The starting design was a 75-residue minibinder against ribonuclease VapC from Nitratireductor sp. It laid two helices and the long loop between them across a mostly helical face of the target. Nothing was measured in a lab: the structures were modelled, and each effect was judged from the predicted interface.

Target sequence: MTAKYMLDTNVVSAIVSRRSEKLLEKVTATPPGQFCVSAITAGEIEFGLALRPEATRLRHAVSLFMAEVNILPWNGEVALSYGRLRARLVKAGLGLGSIDMLIAAHSLHEGRILVTNDKAFFAIPGFAVEDWNA

Starting binder: SPAARRLRFLIVLYTILVLQPQAVLAGSAEFVGFPGGDSEEDQRPMTEDEFRRNKAYLERQIAEGERELAAELAQ

Predicted complex (target, then binder):
Amino acid sequence: MTAKYMLDTNVVSAIVSRRSEKLLEKVTATPPGQFCVSAITAGEIEFGLALRPEATRLRHAVSLFMAEVNILPWNGEVALSYGRLRARLVKAGLGLGSIDMLIAAHSLHEGRILVTNDKAFFAIPGFAVEDWNA
Amino acid sequence: SPAARRLRFLIVLYTILVLQPQAVLAGSAEFVGFPGGDSEEDQRPMTEDEFRRNKAYLERQIAEGERELAAELAQ
């Protein structure tokens, strides 16, 4: 069985900060082998930690959680899916931020459900996406 | 085993929660979120009430996971 859910950067941040009871309940109800993240998300997380080097407790909490998820590589095959998705969105008059487009393409390529609370992803036709804070 | 893996994951979530309670409860800058966050409201550290409820919830989940593991091992 493959991991069903890809988590975006904001969801990982919310899980680590423990702010949402609804998110916590969904995460605990889901078997731990069901989570993955894009390497793009792992990079964004490291960027956020690098901006705050004094936040050693935050880094430790992130490390504990990230050890429980599968980090999927963003490779040449994903890049082809990205190009196709980007062209499709341009033709449809839809837009995503640059990082969001990389993550959306990764989730689509790997056949995962993207877990996010960013409404822009929900505008993509046929895209598998869920909001676990709703 | 599935029960053992679930229990370990719950303990990781609990450890994350309890090892940083004062920084989180005091609204520490350590938890203001990563770049690309949706809103400041969504990235706020949790309140004392949220901490207590989440802690109690995880403790119940861990107790259930311990019972599930014990049942699995009794087979």

On the binder's first helix, Phe9, Val12, Leu13 and Ile16 covered a hydrophobic target patch including Val27, Leu64 and Phe65. The loop set Phe34 among target Ile45, Leu49 and Val62, and the second helix rested on target Leu24.

Trial 1 made Asn54Gln and Tyr57Phe in the second helix. Asn54 had hydrogen-bonded to the backbone of target Arg18 and touched Leu24, while Tyr57 lay on target Leu24, Glu25 and Thr28, hydrogen-bonding to the last. The pair was predicted to strengthen binding and became the current lead. Gln54 lay against target Glu21 and Leu24, and Phe57 kept the ring's packing, suggesting that the hydroxyl was dispensable.

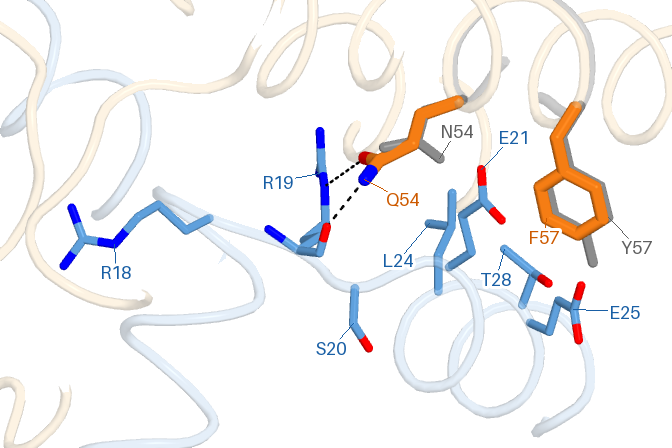
Asn54Gln and Tyr57Phe near target Arg18, Glu21, Leu24 and Thr28, with old side chains gray, new ones orange and target residues blue. Here and below, any dashes link polar atoms that lie close in one sampled model; some don't hold up in repeat predictions, and the text doesn't count them.

Trial 2 combined Pro21Tyr in the first helix with Arg44Lys and Met46Ile in the loop. In the current lead, only Met46 of these kept any contact, grazing target Ser17. Predicted binding strengthened greatly, and all three were carried forward. Ile46 merely brushed target Arg18, and the other two had no lasting partners. However, binder Glu30 now met target Ala55 and hydrogen-bonded to the backbone of Thr56 and Arg57, so the benefit may have come indirectly, through repositioning of the loop.

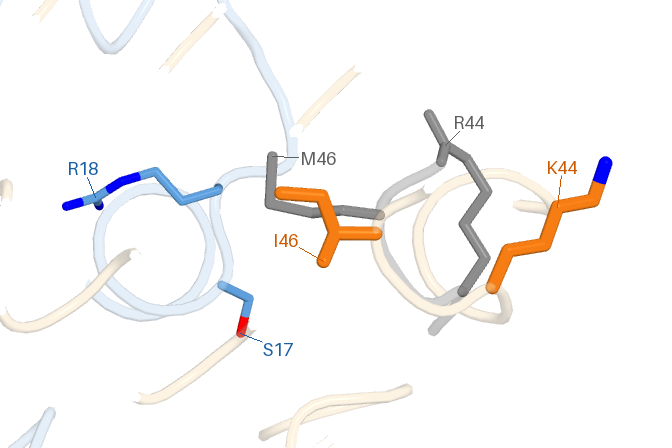
Met46Ile and Arg44Lys with target Ser17 and Arg18.

Trial 3 tried Val32Pro and Pro35Leu in the loop and Gln61Glu in the second helix. Val32 had skimmed target Arg52, Pro35 rested on target Ser13, and Gln61 had no steady partner. Predicted binding was essentially unchanged, and the current lead stayed. The new proline's backbone bonded to target Arg52, and Leu35 spread over target Thr9, Ser13, Ile45 and Gly48, but the added contact brought no net gain.

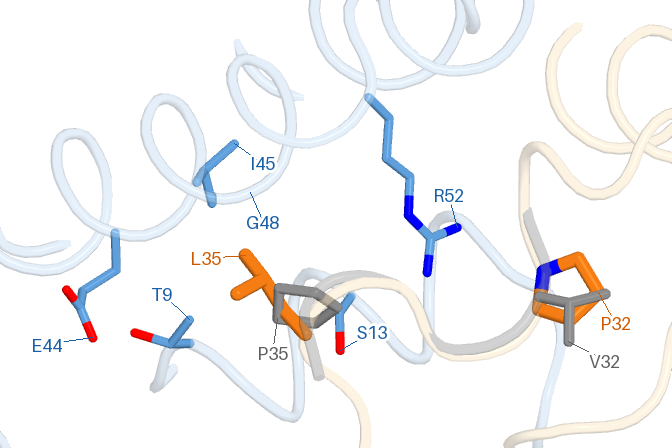
Pro35Leu and Val32Pro with target Thr9, Ser13, Ile45, Gly48 and Arg52.

Trial 4 introduced Gln20Glu in the first helix and Pro35Glu in the loop. Gln20 had touched target Ser17 and Arg18, bonding to the Ser17 backbone, and Pro35 lay on target Ser13. The substitutions were predicted to strengthen binding, and both entered the current lead. Glu20 formed a salt bridge with target Arg19 and bonded to the Arg18 backbone, while Glu35 touched target Gly48 and bonded through its backbone to Ser13. An acid plausibly suited the target's paired arginines, though neither substitution was tested alone.

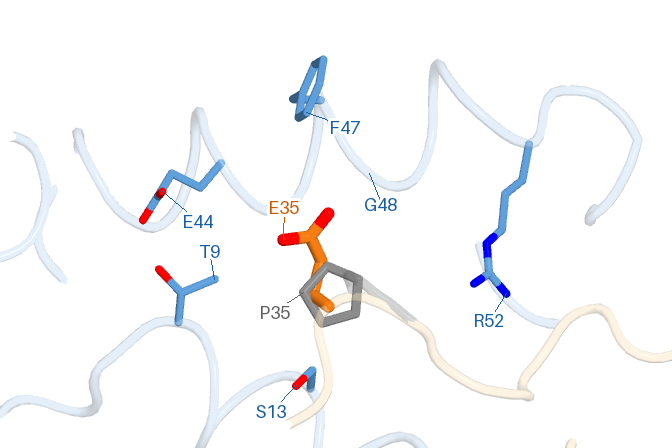
Pro35Glu with target Ser13, Gly48 and Arg52.

Trial 5 paired Glu20Gln with Val32Pro. Glu20 had engaged target Ser17, Arg18 and Arg19, and the Val32 backbone now bonded to target Arg52. The model predicted much weaker binding. Gln20 held only the backbone of target Ser17, and the proline touched Arg52 without bonding. Since Val32Pro had been tolerated in trial 3, the lost salt bridge was the likelier cause, although the loop also gave up contacts.

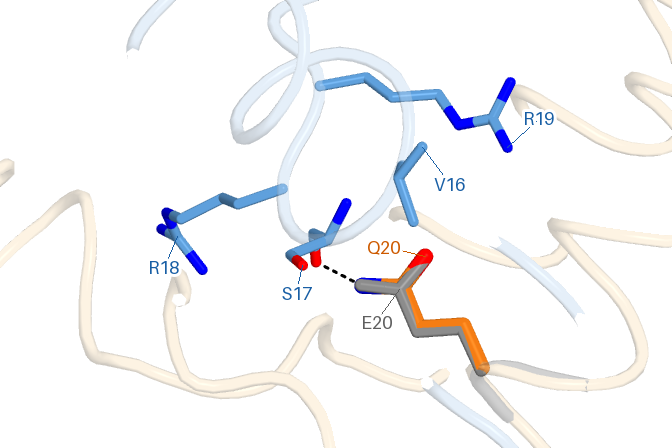
Glu20Gln with target Val16, Ser17, Arg18 and Arg19.

Trial 6 made Glu20Tyr and Phe34Asp. Glu20 had paired with target Arg19, and Phe34 sat in a pocket lined by target Ile45, Leu49, Leu58 and Val62. Binding was predicted to weaken sharply. The binder shifted, with Tyr20 on target Ser17 and Asp34 paired with target Arg19, outside the pocket. A small acid was probably a poor substitute for a buried ring, and position 20 had lost its charge too.

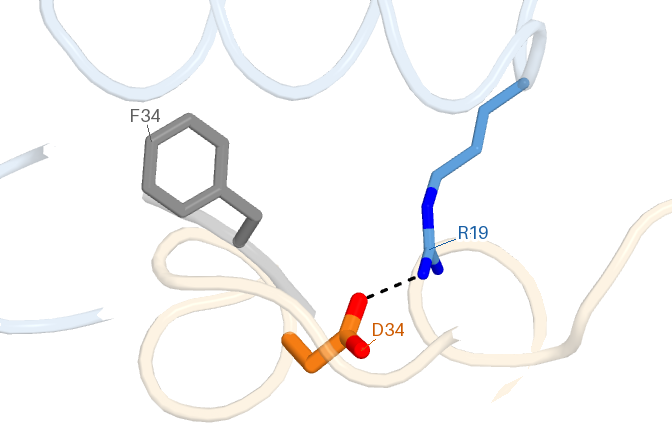
Phe34Asp with target Arg19, the old binder overlaid on the new pose.

Trial 7 placed Val12Ala and Leu19Asn in the first helix. Val12 had lain against target Leu64 and Glu68, and Leu19 against target His60 and Ala61. Together they were predicted to weaken binding. Ala12 scarcely reached target Leu64, and Asn19 only grazed target Arg57 and His60. Smaller or more polar side chains presumably covered this target helix less well.

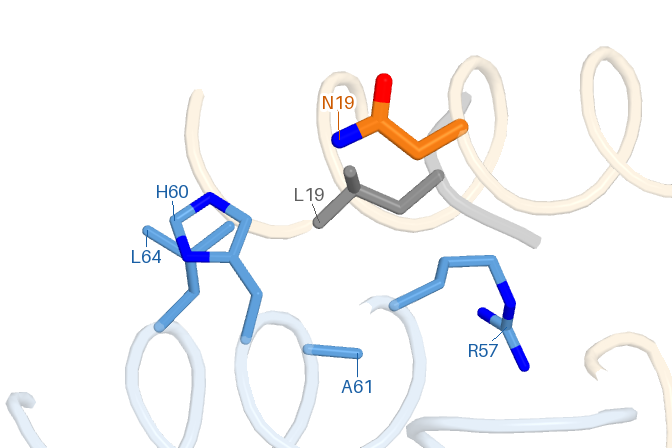
Leu19Asn with target Arg57, His60, Ala61 and Leu64.

Trial 8 tested Phe34Val and Ile46Gln in the loop, where Phe34 had filled the hydrophobic pocket and Ile46 leaned on target Arg18. Predicted binding weakened. Val34 kept only target Leu58 of the pocket, adding a backbone bond to target Arg19, and Gln46 drew back from Arg18. The pocket seemed to need bulk as well as hydrophobicity, though Gln46 may have contributed.

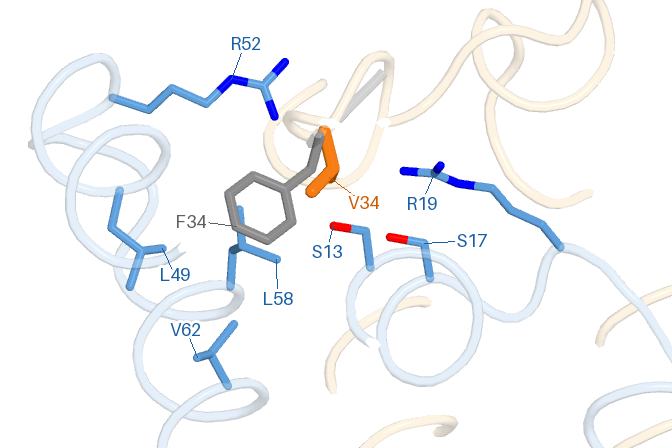
Phe34Val with target Ser13, Arg19, Leu49, Leu58 and Val62.

Trial 9 combined Glu30Gln in the loop with Arg53Tyr in the second helix. Glu30 had bonded to the backbone of target Thr56, Arg57 and Leu58 and formed a salt bridge with Arg57, while Arg53 paired with target Glu21. The prediction was for weaker binding. Gln30 made only glancing contacts, and Tyr53 simply leaned on target Glu21. Both salt bridges were gone, and an amide probably served less well than a carboxylate against the exposed backbone NH groups where that target helix begins.

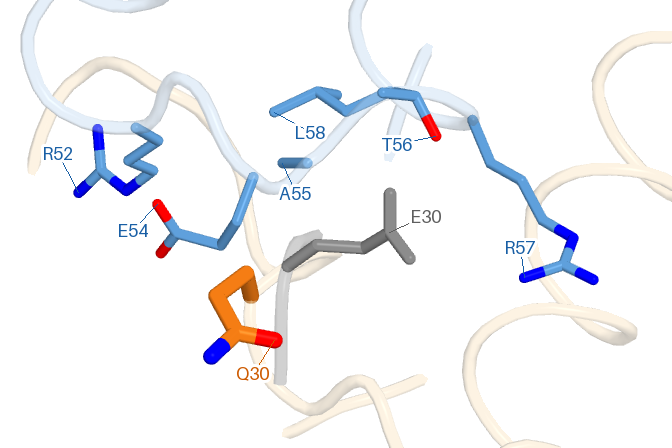
Glu30Gln with target Arg52, Ala55, Thr56, Arg57 and Leu58.

Trial 10 made Arg5Leu in the first helix and Phe31Leu in the loop. Arg5 had rested on target Pro32, and Phe31 lay among target Ser17, Arg57, Leu58 and Ala61. These were predicted to weaken binding. Both leucines made only faint contact, and binder Glu30 and Val32 lost hydrogen bonds. The ring may have been bracing this stretch of loop.

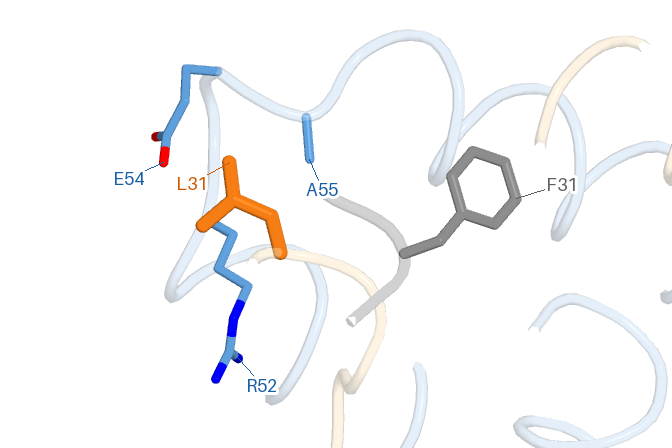
Phe31Leu with target Arg52, Glu54 and Ala55, the old binder overlaid on the new pose.

Trial 11 brought Glu30Leu and Pro45Thr into the loop. Glu30 had gripped target Thr56 through Leu58, whereas Pro45 only skimmed target Arg18. A large loss of binding strength was predicted. Thr45 skimmed the same arginine, but Leu30 hardly touched target Leu58. The likely cause was that leucine could offer neither side-chain hydrogen bonds nor charge.

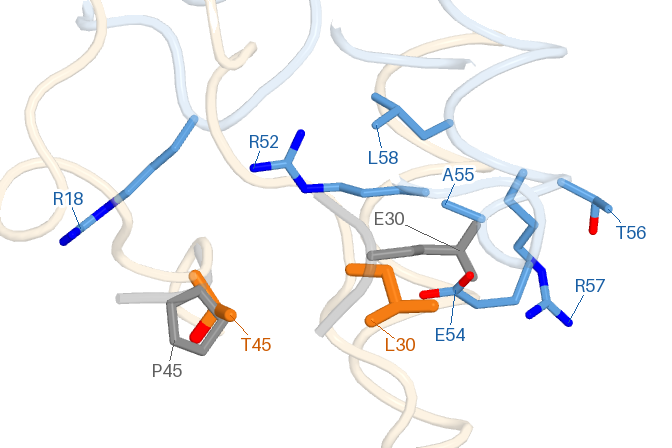
Glu30Leu and Pro45Thr with target Arg18, Thr56, Arg57 and Leu58.

Trial 12 tried Glu35Gln and Gln61Thr. Glu35 had contacted target Ser13 and Gly48, and Gln61 brushed target Thr28. Predicted binding held level, so the current lead was retained. Gln35 moved to target Ser13, Ala14 and the Ser17 backbone, while Thr61 stayed peripheral. The charge at position 35 appeared unnecessary, pointing to Glu20 as the more useful acid from trial 4.

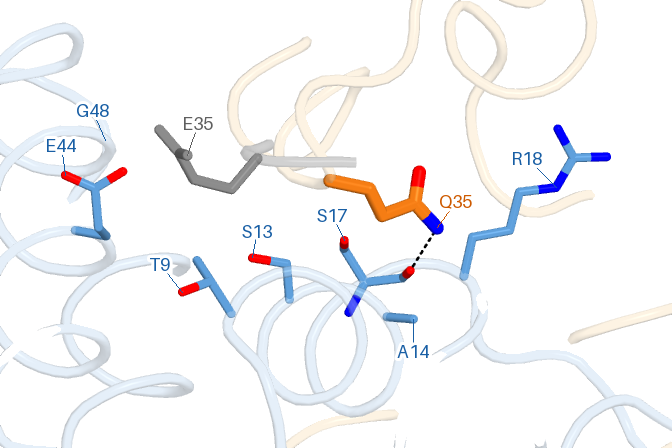
Glu35Gln with target Ser13, Ala14, Ser17 and Gly48.

Trial 13 made Arg8His and Leu10Met in the first helix. Arg8 had formed a salt bridge with target Glu68, and Leu10 touched target Thr28. No clear change in binding was predicted, and neither was kept. His8 hydrogen-bonded to Glu68 and Met10 still lay on Thr28, so each apparently did its predecessor's job.

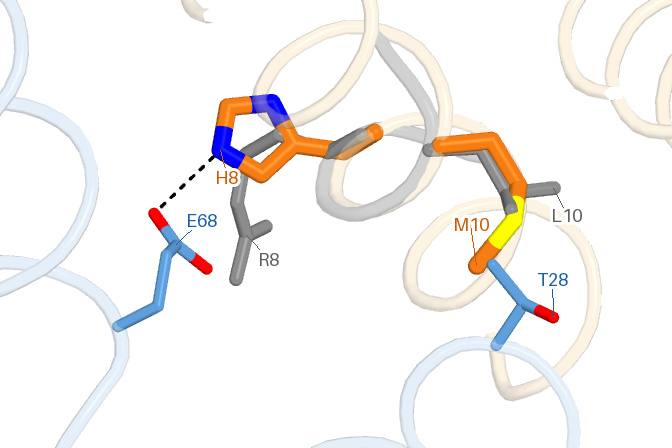
Arg8His and Leu10Met with target Thr28 and Glu68.

Trial 14 altered adjacent loop residues with Glu30Asp and Phe31Tyr. Glu30 had held the backbone of target Thr56 through Leu58 and the charge of Arg57, with Phe31 packed alongside. The pair was predicted to weaken binding. Asp30 kept the bonds to that backbone but lost the salt bridge, and Tyr31 traded its packing for a backbone bond to target Ser17. Either the shorter acid or the added hydroxyl could have spoiled the fit.

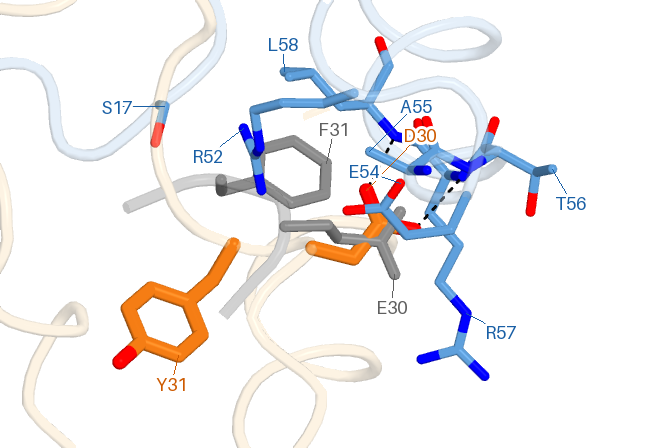
Glu30Asp and Phe31Tyr with target Ser17, Thr56, Arg57 and Leu58.

Trial 15 paired Arg5Asp with Glu41Gln in the loop. Arg5 had touched target Pro32, and Glu41 lay on target Arg18, bonding to it through the binder's backbone. Predicted binding stayed about the same, as did the current lead. Gln41 kept both contacts, which needed no charge, while Asp5 only grazed target Pro32. This tolerance at position 5 suggested that Phe31Leu had driven the loss in trial 10.

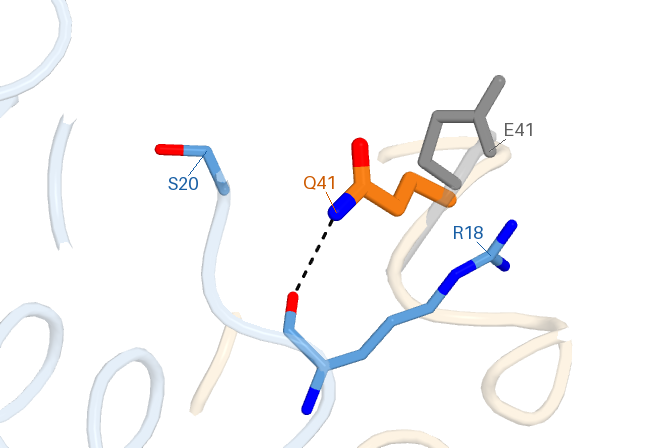
Glu41Gln with target Arg18 and Ser20.

Trial 16 tested Ser28Asp and Glu35Arg in the loop. Ser28 had brushed target Arg57, and Glu35 met target Ser13 and Gly48. The predicted effect on binding was neutral, and neither was adopted. Asp28 formed a salt bridge with target Arg57, and Arg35 lay on target Ser13 and Ala14. Position 35 seemed to accept even a reversed charge, unless the new bridge offset a cost.

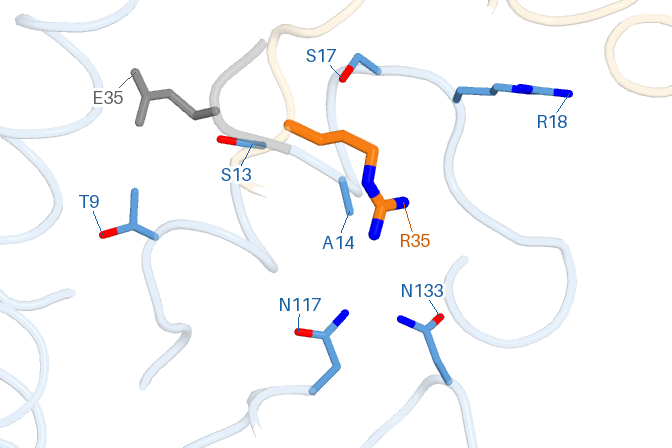
Glu35Arg with target Ser13, Ala14, Ser17 and Arg18.

Trial 17 combined Phe9Tyr, Glu20Tyr and Glu30Ile. Phe9 had nestled among target Val27, Phe35, Phe65 and Glu68, and the two glutamates paired with target Arg19 and Arg57. Binding was predicted to be far weaker. The binder shifted, and Tyr9 left the target's phenylalanines, bonding to the Val27 backbone instead. Tyr20 and Ile30 formed no salt bridges. Losing both acids could have explained the result, leaving the cost of Tyr9 uncertain.

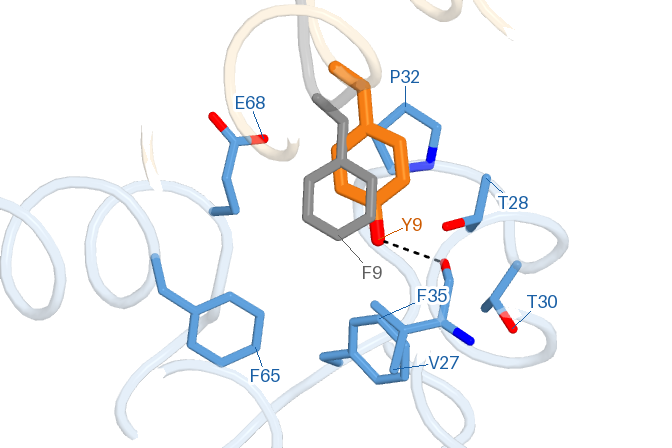
Phe9Tyr with target Val27, Pro32, Phe35, Phe65 and Glu68.

The best design overall came from trial 4 and carried Gln20Glu, Pro21Tyr, Pro35Glu, Arg44Lys, Met46Ile, Asn54Gln and Tyr57Phe. Its interface was modelled with confidence, and it was predicted to bind far more strongly than the start.

Final binder: SPAARRLRFLIVLYTILVLEYQAVLAGSAEFVGFEGGDSEEDQKPITEDEFRRQKAFLERQIAEGERELAAELAQ

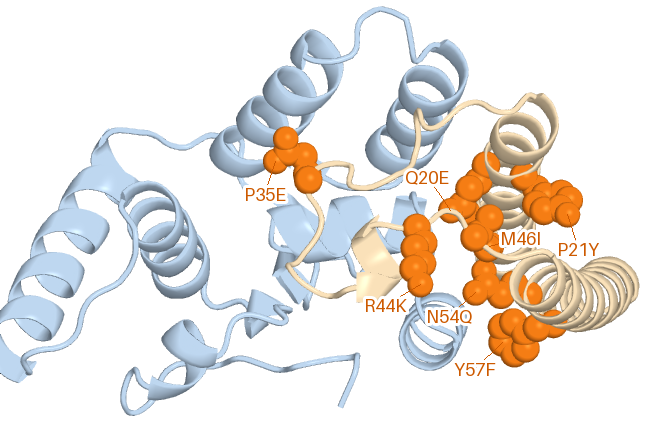
The final complex, with the target pale blue, the binder pale orange and side chains that differ from the start as orange spheres.

The predictions favored a binder that combined hydrophobic packing with two well-placed acids, though the evidence came from grouped substitutions. Glutamate was preferred at binder position 20, facing target Arg19, and at position 30, meeting target Arg57 and the backbone around it. Phenylalanine was preferred at 34, in the pocket of target Ile45, Leu49, Leu58 and Val62, and at 31 beside it. The best model also kept nonpolar Phe9, Val12, Leu13, Ile16 and Leu19 along the target surface from Val27 to Phe65 and His60, with Gln54 and Phe57 over target Leu24.

Binder positions 5, 8, 10, 35, 41 and 61 tolerated the alternatives seen in the neutral trials. The predictions argued against neutralizing either key glutamate, replacing either loop phenylalanine, or putting smaller or polar side chains on the first helix's hydrophobic face.